Side-chain swaps in a minibinder against a Proteus PEP-utilizing enzyme

A histidine sits where a loop turns into a helix on the surface of the target, a PEP-utilizing enzyme from Proteus. Its ring can both stack against nonpolar side chains and form hydrogen bonds, and it is part of the site covered by an 81-residue helical minibinder. All structures and binding effects described here are computed, not measured.

Target sequence: MPNSINTNEHQLKGLAGSAGIIEGEVYLVHGPENFAEFPQNAILVARTTNPAWTALFYRASGIITESGGPLSHGAVTARELGLPAIMGVRNVLNILKNGQRVKVDGQKGVIEILS

Starting binder: SRAARLARLRNELTILIKAKKFLKKVLKDLKQILKDLIAAGVDDKQLLDDTKNDIKATKEQIPITGQQIKDKKAEIKRVAQ

Predicted starting complex, target first:
């Protein structure tokens, strides 16, 4: 089980996608097979997103992606929905795990792993 | 129960309708982004191609979501009977 850790050891950085601060539990989405089980208000973590995922974004409280930037579809969609989002977080699908709690700061592009 | 199933289906329909409308809004935003990048003389080929691909994917998803709405309405009618 993760212990409380300072931000330097469990802080991830990416590109600001959509401003806002939210704490939530991570759920990794590798593809459409994960859509039905996506928990309401989870932090959506994926390699990338696309327009087919729009209905899923309505269930998310925040978005983290490995690719894309501030002008990508995912970032535009997050801004229009008012969801905090961070793009371009290298290797995030291998670092974060389902059920981990994170704090997402979309303006700073910083993810803090809380547990 | 049948009532719980109908409530769930109707909620899913509402989300699909919102999503279709929202896709049109996002498409408008992406088209404006591309226009602005070109007008500014941006020559980052990857960024331009990614934006164009996002526009294409968004445009193509709109009728797909429209069909999903039609299918969900039919499912609701079938379950309600």
């Amino acid at each position: 089980m993760p212990n409380s850790i300072n931000t330097n050891e469990h802080q991830l950085k990416g590109l600001a996608g959509s401003a806002g601060i939210i704490e939530g539990e991570v759920y990794l989405v590798h593809g459409p097979e994960n859509f039905a089980e996506f928990p309401q208000n989870a932090i959506l973590v994926a390699r990338t997103t696309n327009p087919a995922w729009t209905a899923l974004f309505y269930r998310a409280s925040g978005i983290i992606t490995e690719s894309g930037g501030p002008l990508s579809h995912g970032a535009v969609t997050a801004r229009e929905l008012g969801l905090p989002a961070i793009m371009g977080v290298r290797n995030v699908l291998n670092i974060l795990k389902n059920g981990q709690r994170v704090k997402v700061d979309g303006q700073k592009g910083v993810i803090e792993i809380l547990s | 129960s049948r009532a719980a199933r109908l409530a769930r289906l109707r909620n899913e329909l509402t989300i699909l309708i919102k999503a279709k409308k929202f896709l049109k809004k996002v498409l408008k935003d992406l088209k404006q982004i591309l226009k602005d990048l070109i007008a500014a003389g941006v020559d980052d080929k990857q960024l331009l191609d990614d934006t164009k691909n996002d526009i294409k994917a968004t445009k193509e998803q709109i009728p797909i979501t429209g069909q999903q709405i039609k299918d969900k309405k039919a499912e609701i009618k079938r379950v309600a009977q």

The histidine is target H73, next to loop residues L71 and S72, and its helix continues through V76, T77, E80 and L81. Another helical stretch of the target supplies P51, A52, T54, A55 and Y58. Binder helix 1 lies across both stretches, while helix 2 meets L71, H73, P51 and A52. Each round alters the working design, the best so far, and is judged against it.

Round 1 tries L30->M + L47->Y. Binder L30, in helix 1, rests on target H73, and L47, in helix 2, rests on target L71. Predicted affinity is lower, and the starting design stays. The variant has no reliable modelled placement, so contacts cannot explain the loss or assign it to either swap.

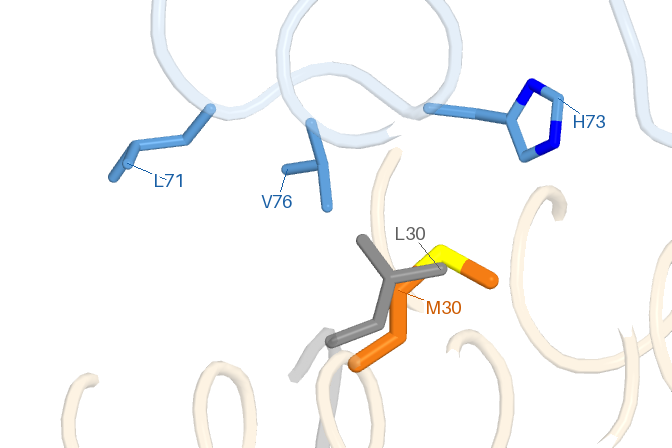
L30->M near target L71, H73 and V76, with the old side chain gray, the new one orange and target residues blue. In every panel, a dashed line is a polar contact in that particular model; the text follows the consensus of the predictions, so the two can differ.

Round 2 makes L23->V + L47->R, replacing a helix 1 leucine that touches target P51 and T54 and the leucine beside target L71. Again predicted affinity is lower. How this variant sits is uncertain, though either swap could remove useful nonpolar surface.

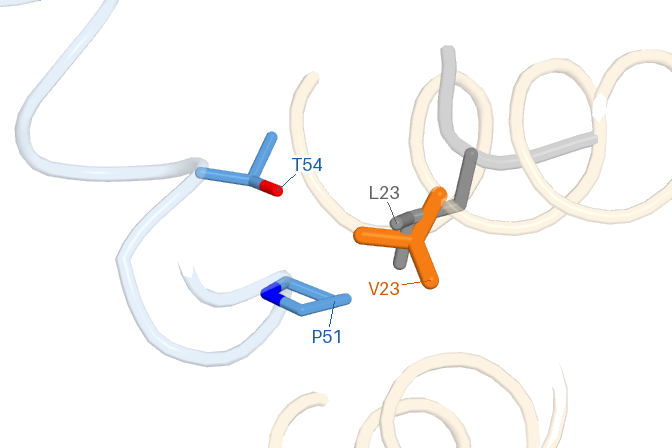
L23->V beside target P51 and T54.

In round 3, A19->V enlarges a helix 1 residue that lies against target T54. Predicted affinity is higher, and V19 enters the working design. The valine reaches target A55 and Y58 as well as T54, while binder L23 loses its T54 contact. The added methyl groups probably fill space that alanine leaves empty.

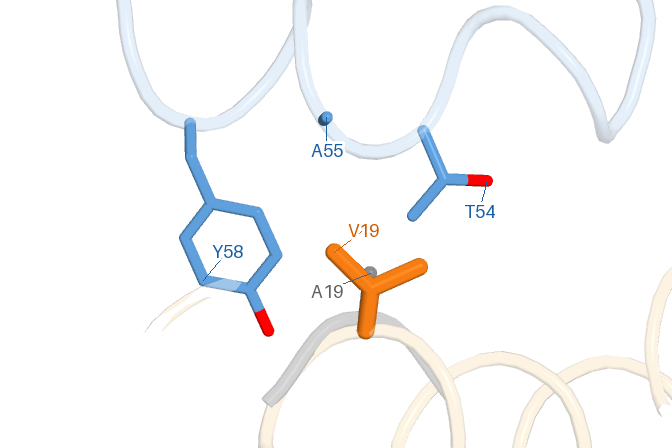
A19->V with target T54, A55 and Y58.

Round 4 combines K25->R + T58->E. In the working design, K25 of helix 1 only grazes target E80, and T58 of helix 2 leans on target P51. The pair gives much higher predicted affinity, and both swaps are kept. R25 forms a salt bridge with E80, and binder E58 stays on P51 while hydrogen bonding to target H73. Binder D29 also comes against E80. The new side chains plausibly reach their polar partners better, but their shares of the gain cannot be separated.

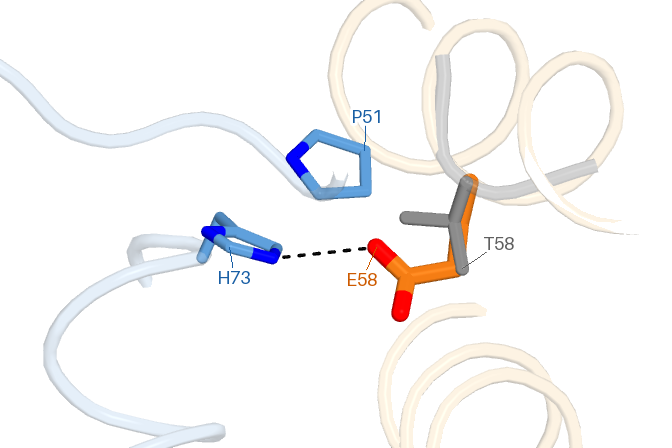
T58->E with target P51 and H73.

Round 5 tests L47->F alone, at the helix 2 contact with target L71. Predicted affinity is much lower. The phenylalanine still touches L71, but binder D29 loses contact with target E80, which suggests that making room for the ring shifts the binder.

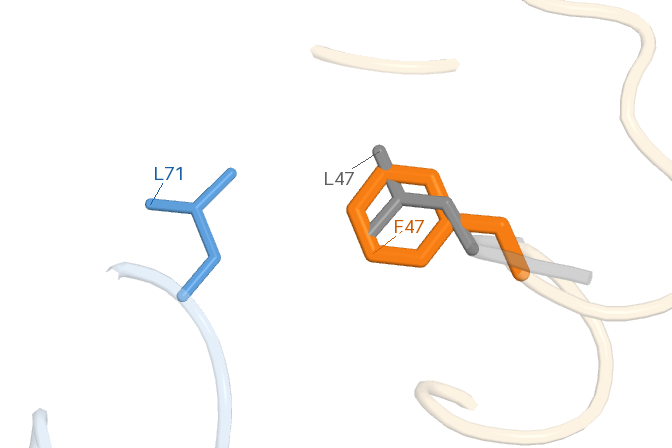
L47->F next to target L71.

Round 6 makes L37->F in helix 1, where the leucine also touches target L71. The result is far lower predicted affinity. F37 keeps that contact, but binder L47 comes off L71 and binder D29 comes off target E80. The bulky ring may crowd its neighbor away from the loop.

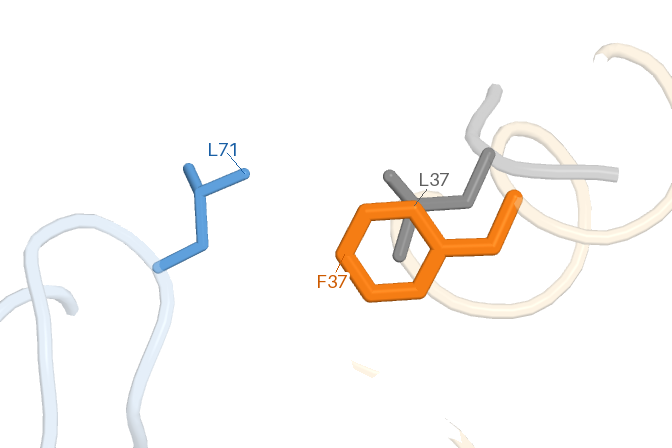
L37->F next to target L71.

Round 7 pairs L23->V + I33->K in helix 1, where L23 contacts target P51 and I33 contacts target L71. Predicted affinity drops sharply, and no dependable bound arrangement emerges. A charged lysine is likely a poor partner for a leucine, although the shorter valine may contribute too.

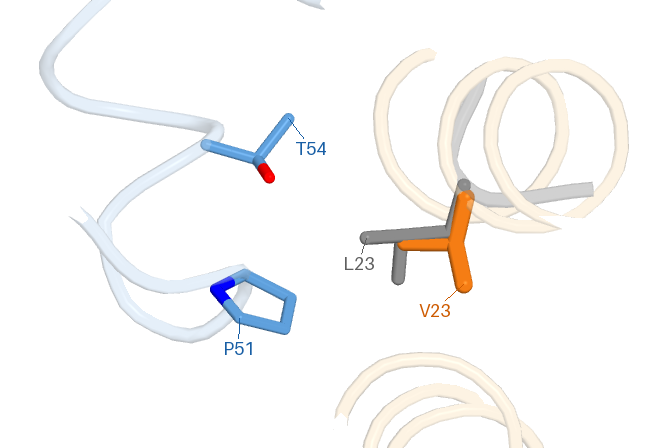
L23->V near target P51 and T54, with the variant overlaid on the earlier design's pose.

Round 8 brings L23->I + R25->K + D29->N + L47->Q. Beforehand, L23 touches target P51, R25 pairs with target E80, D29 lies against target V76 and E80, and L47 meets target L71. Predicted affinity is much lower. K25 retains the salt bridge, and N29 replaces a like-charge approach to E80 with a hydrogen bond, but it leaves V76, and I23 and Q47 only brush the target. Looser nonpolar packing may outweigh the relief of charge repulsion.

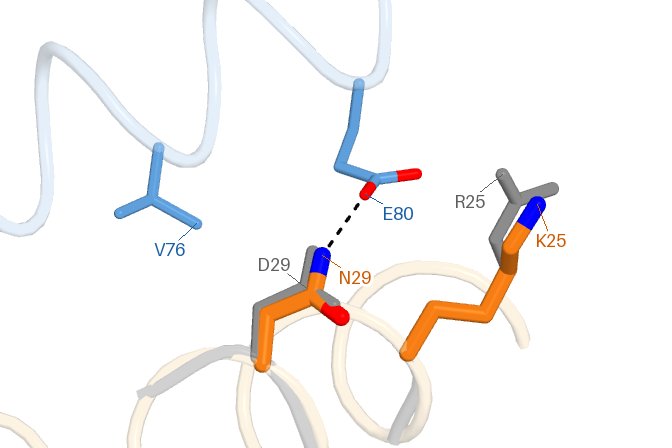
D29->N + R25->K with target V76 and E80.

Round 9 reverses a charge with E58->R, at the binder residue that rests on target P51 and hydrogen bonds to H73. Predicted affinity falls a long way. The complex cannot be modelled with confidence, but the longer, positive arginine probably cannot replace glutamate as the histidine's partner.

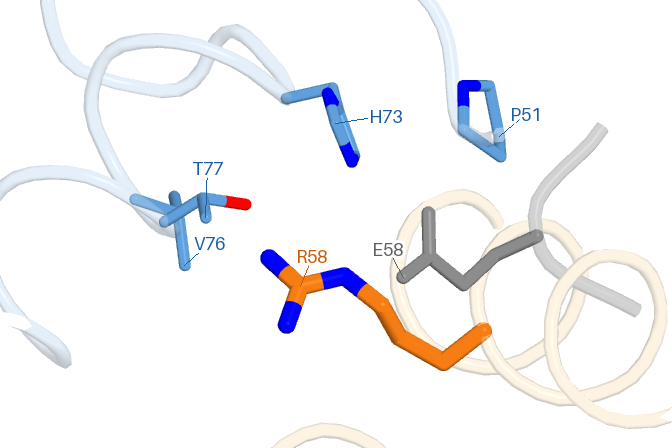
E58->R among target P51, H73, V76 and T77.

In round 10, F22->H alters a helix 1 residue nestled among target T54, Y58, T77, E80 and L81. Predicted affinity comes out lower. The histidine keeps these contacts except Y58, which binder K18 now touches. A polar ring seems less suited to this largely nonpolar hollow.

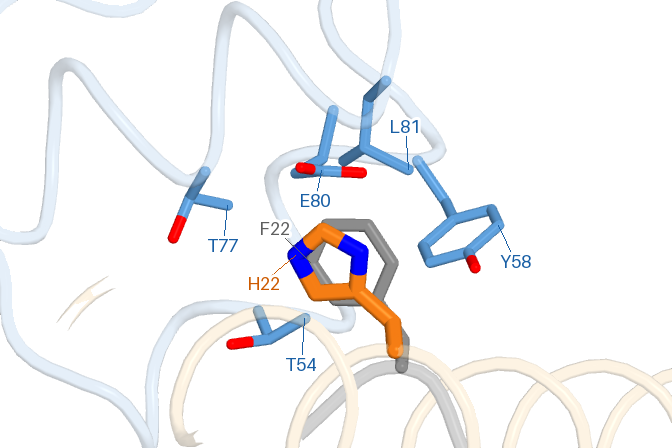
F22->H among target T54, Y58, T77, E80 and L81.

Round 11 makes D54->H in helix 2, where the aspartate lies against target H73 and hydrogen bonds to its backbone. This lowers predicted affinity. Binder H54 bonds to the backbone of target L71 instead and touches H73 and V76. Meanwhile binder L23 leaves target P51, and binder D29 leaves target V76 and E80, so the new local fit may come at the expense of helix 1.

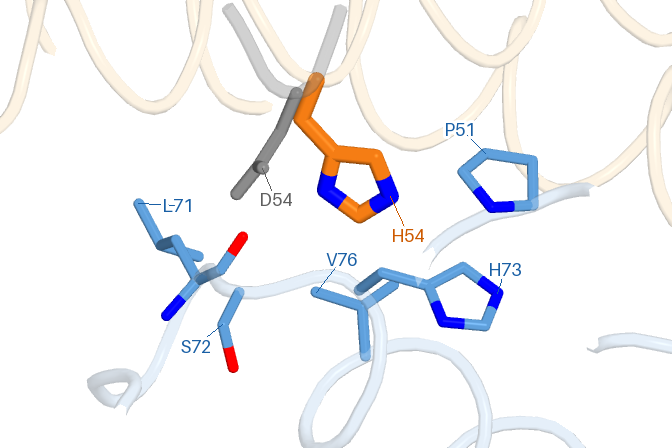
D54->H with target P51, L71, S72, H73 and V76.

Round 12 tries L23->G + E58->F. Both old residues contact target P51, and E58 also bonds to target H73. Predicted affinity is far lower, with no trustworthy placement of the binder. Glycine removes a side chain and tends to loosen helices, while a phenylalanine ring cannot make glutamate's hydrogen bond, so either could be responsible.

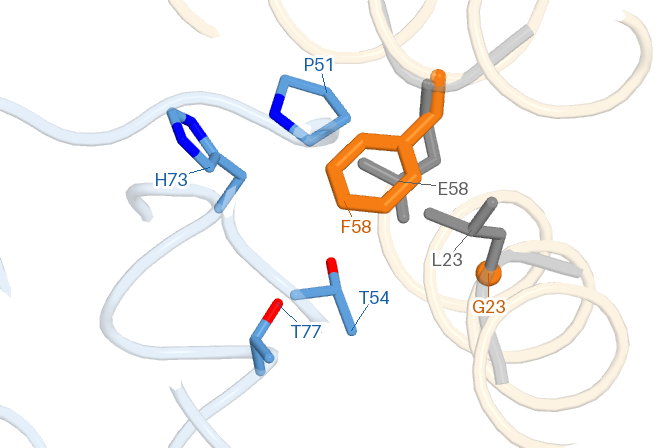
L23->G + E58->F with target P51, T54, H73 and T77.

Round 13 applies I33->M to the isoleucine against target L71. Predicted affinity is much lower. The modelled complex is too uncertain to show why, but since methionine is also nonpolar, isoleucine's compact, branched shape may be what matters.

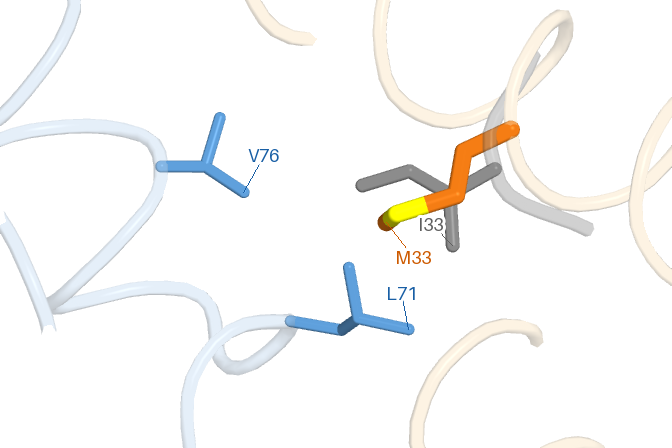
I33->M near target L71 and V76.

Round 14 shrinks one neighbor of target L71 and enlarges another, with I33->A + L37->F. Here too predicted affinity is much lower, and the binding geometry is unresolved. F37 is unfavorable by itself, and trimming the residue one turn away evidently does not rescue it.

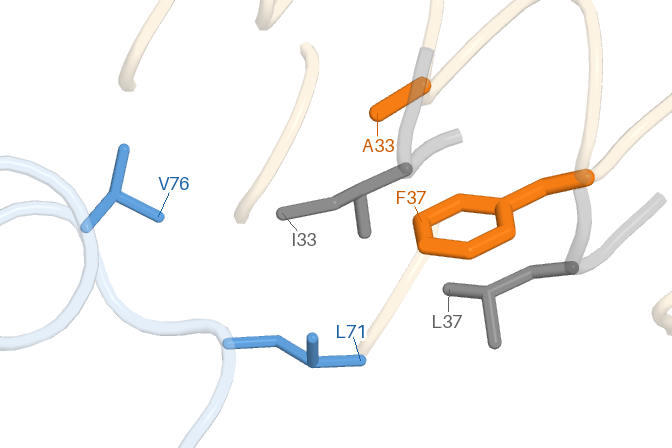
I33->A + L37->F near target L71 and V76.

In round 15, Q61->W replaces a helix 2 glutamine lying over target P51 and A52. A large fall in predicted affinity follows. Tryptophan touches the same residues, and binder K18 and V26 gain contacts with target Y58 and V76, respectively. The contacts do not account for this loss.

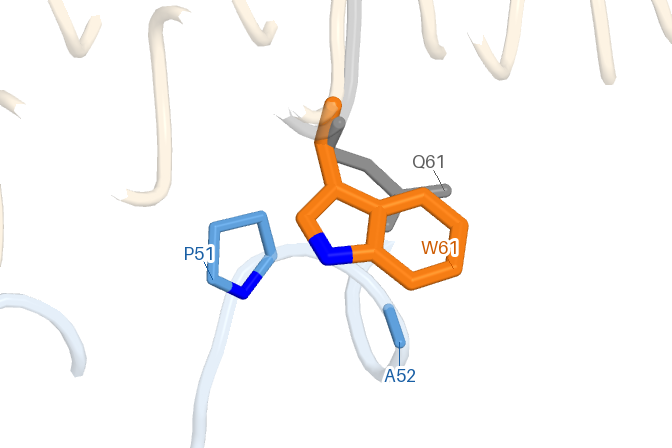
Q61->W beside target P51 and A52.

Round 16 combines V19->E + D29->G + L47->M + E58->Y. On the target, V19 touches T54, A55 and Y58, D29 touches V76 and E80, L47 touches L71, and E58 engages P51 and H73. Predicted affinity is far lower, and the variant finds no convincing position. Putting a charge into the valine's snug site and losing the glutamate at H73 are plausible causes, neither isolated here.

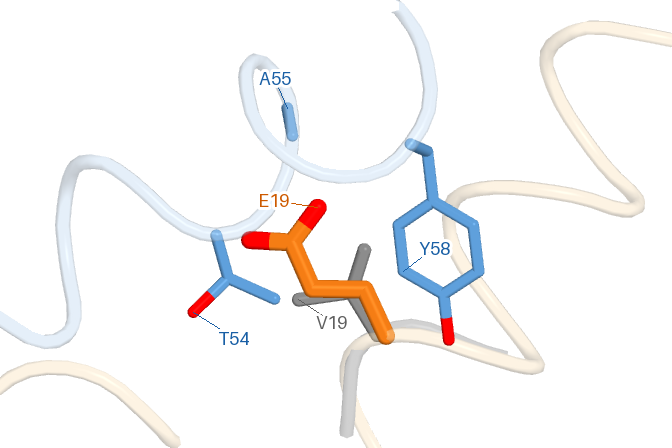
V19->E with target T54, A55 and Y58.

Round 17 makes F22->L in the working design, which still dates from round 4. The phenylalanine contacts target T54, Y58, T77, E80 and L81. Predicted affinity is much higher, and L22 is carried forward. Leucine keeps all these partners but T77. Binder K18, L23 and V26 gain contacts with target Y58, T54 and V76, respectively, while binder D29 eases off E80. A smaller side chain that stays nonpolar, unlike histidine, probably lets helix 1 settle more closely.

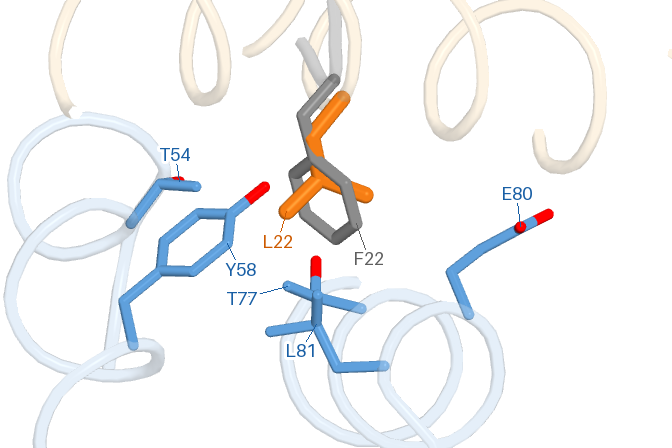
F22->L among target T54, Y58, T77, E80 and L81.

Round 18 makes I15->M + L23->Q + L30->F + I76->V. In helix 1, I15 skims target A55 and Y58, L23 rests on target P51 and T54, and L30 only just reaches target L71, H73 and V76. Binder I76, in helix 2, has no lasting target contact. Predicted affinity is higher, and all four swaps are kept. M15 settles on Y58, Q23 hydrogen bonds to the P51 backbone while touching T54, and F30 covers target S72, H73 and V76. Binder V76 remains outside the interface.

Elsewhere, binder D29 returns to target E80, binder V26 and L37 lose their contacts with target V76 and L71, and binder D54 loses its backbone hydrogen bond. The new helix 1 contacts presumably outweigh these losses, but no single swap can take the credit.

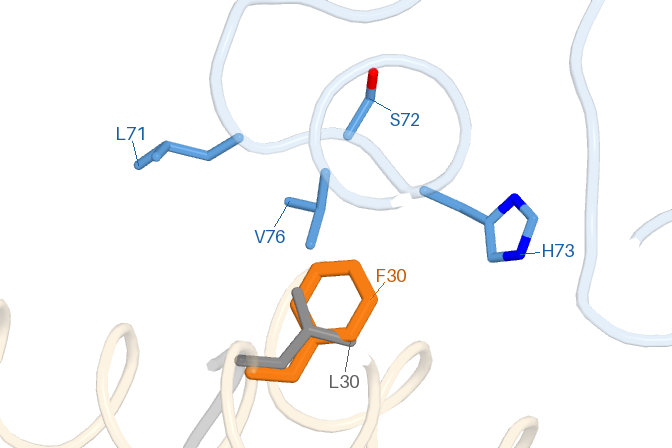
L30->F with target L71, S72, H73 and V76.

The design from round 18 is the best overall, with much higher predicted affinity than the start and a confidently modelled interface. It carries I15->M + A19->V + F22->L + L23->Q + K25->R + L30->F + T58->E + I76->V.

Final binder: SRAARLARLRNELTMLIKVKKLQKRVLKDFKQILKDLIAAGVDDKQLLDDTKNDIKAEKEQIPITGQQIKDKKAEVKRVAQ

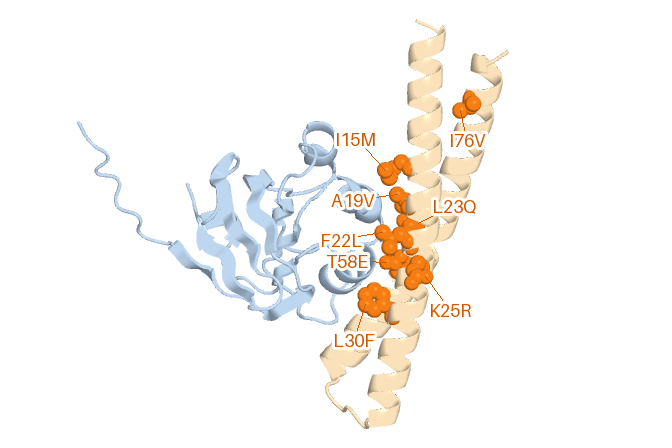
The whole final complex, with the target pale blue, the binder pale orange and side chains that differ from the start as orange spheres.

Against this target, the predictions favor modest aliphatic side chains over the patch formed by target T54, A55, Y58 and L81. Valine at binder position 19 and leucine at 22 have the clearest support, since each is tested alone. The predictions also favor polar partners for the target's polar groups, with binder R25 facing target E80 and binder E58 facing target H73, although these two arrive together. Likewise supported only as a group are binder M15 on target Y58, Q23 at the P51 backbone and F30 over H73.

Around target L71, the predictions favor keeping the branched binder residues I33, L37 and L47, and avoiding methionine at 33 or phenylalanine at 37 and 47. They also argue against histidine at binder positions 22 and 54, arginine at 58 and tryptophan at 61. A larger side chain can keep its local contacts while disturbing others, so the modelled fit of the whole helix is worth checking after every swap.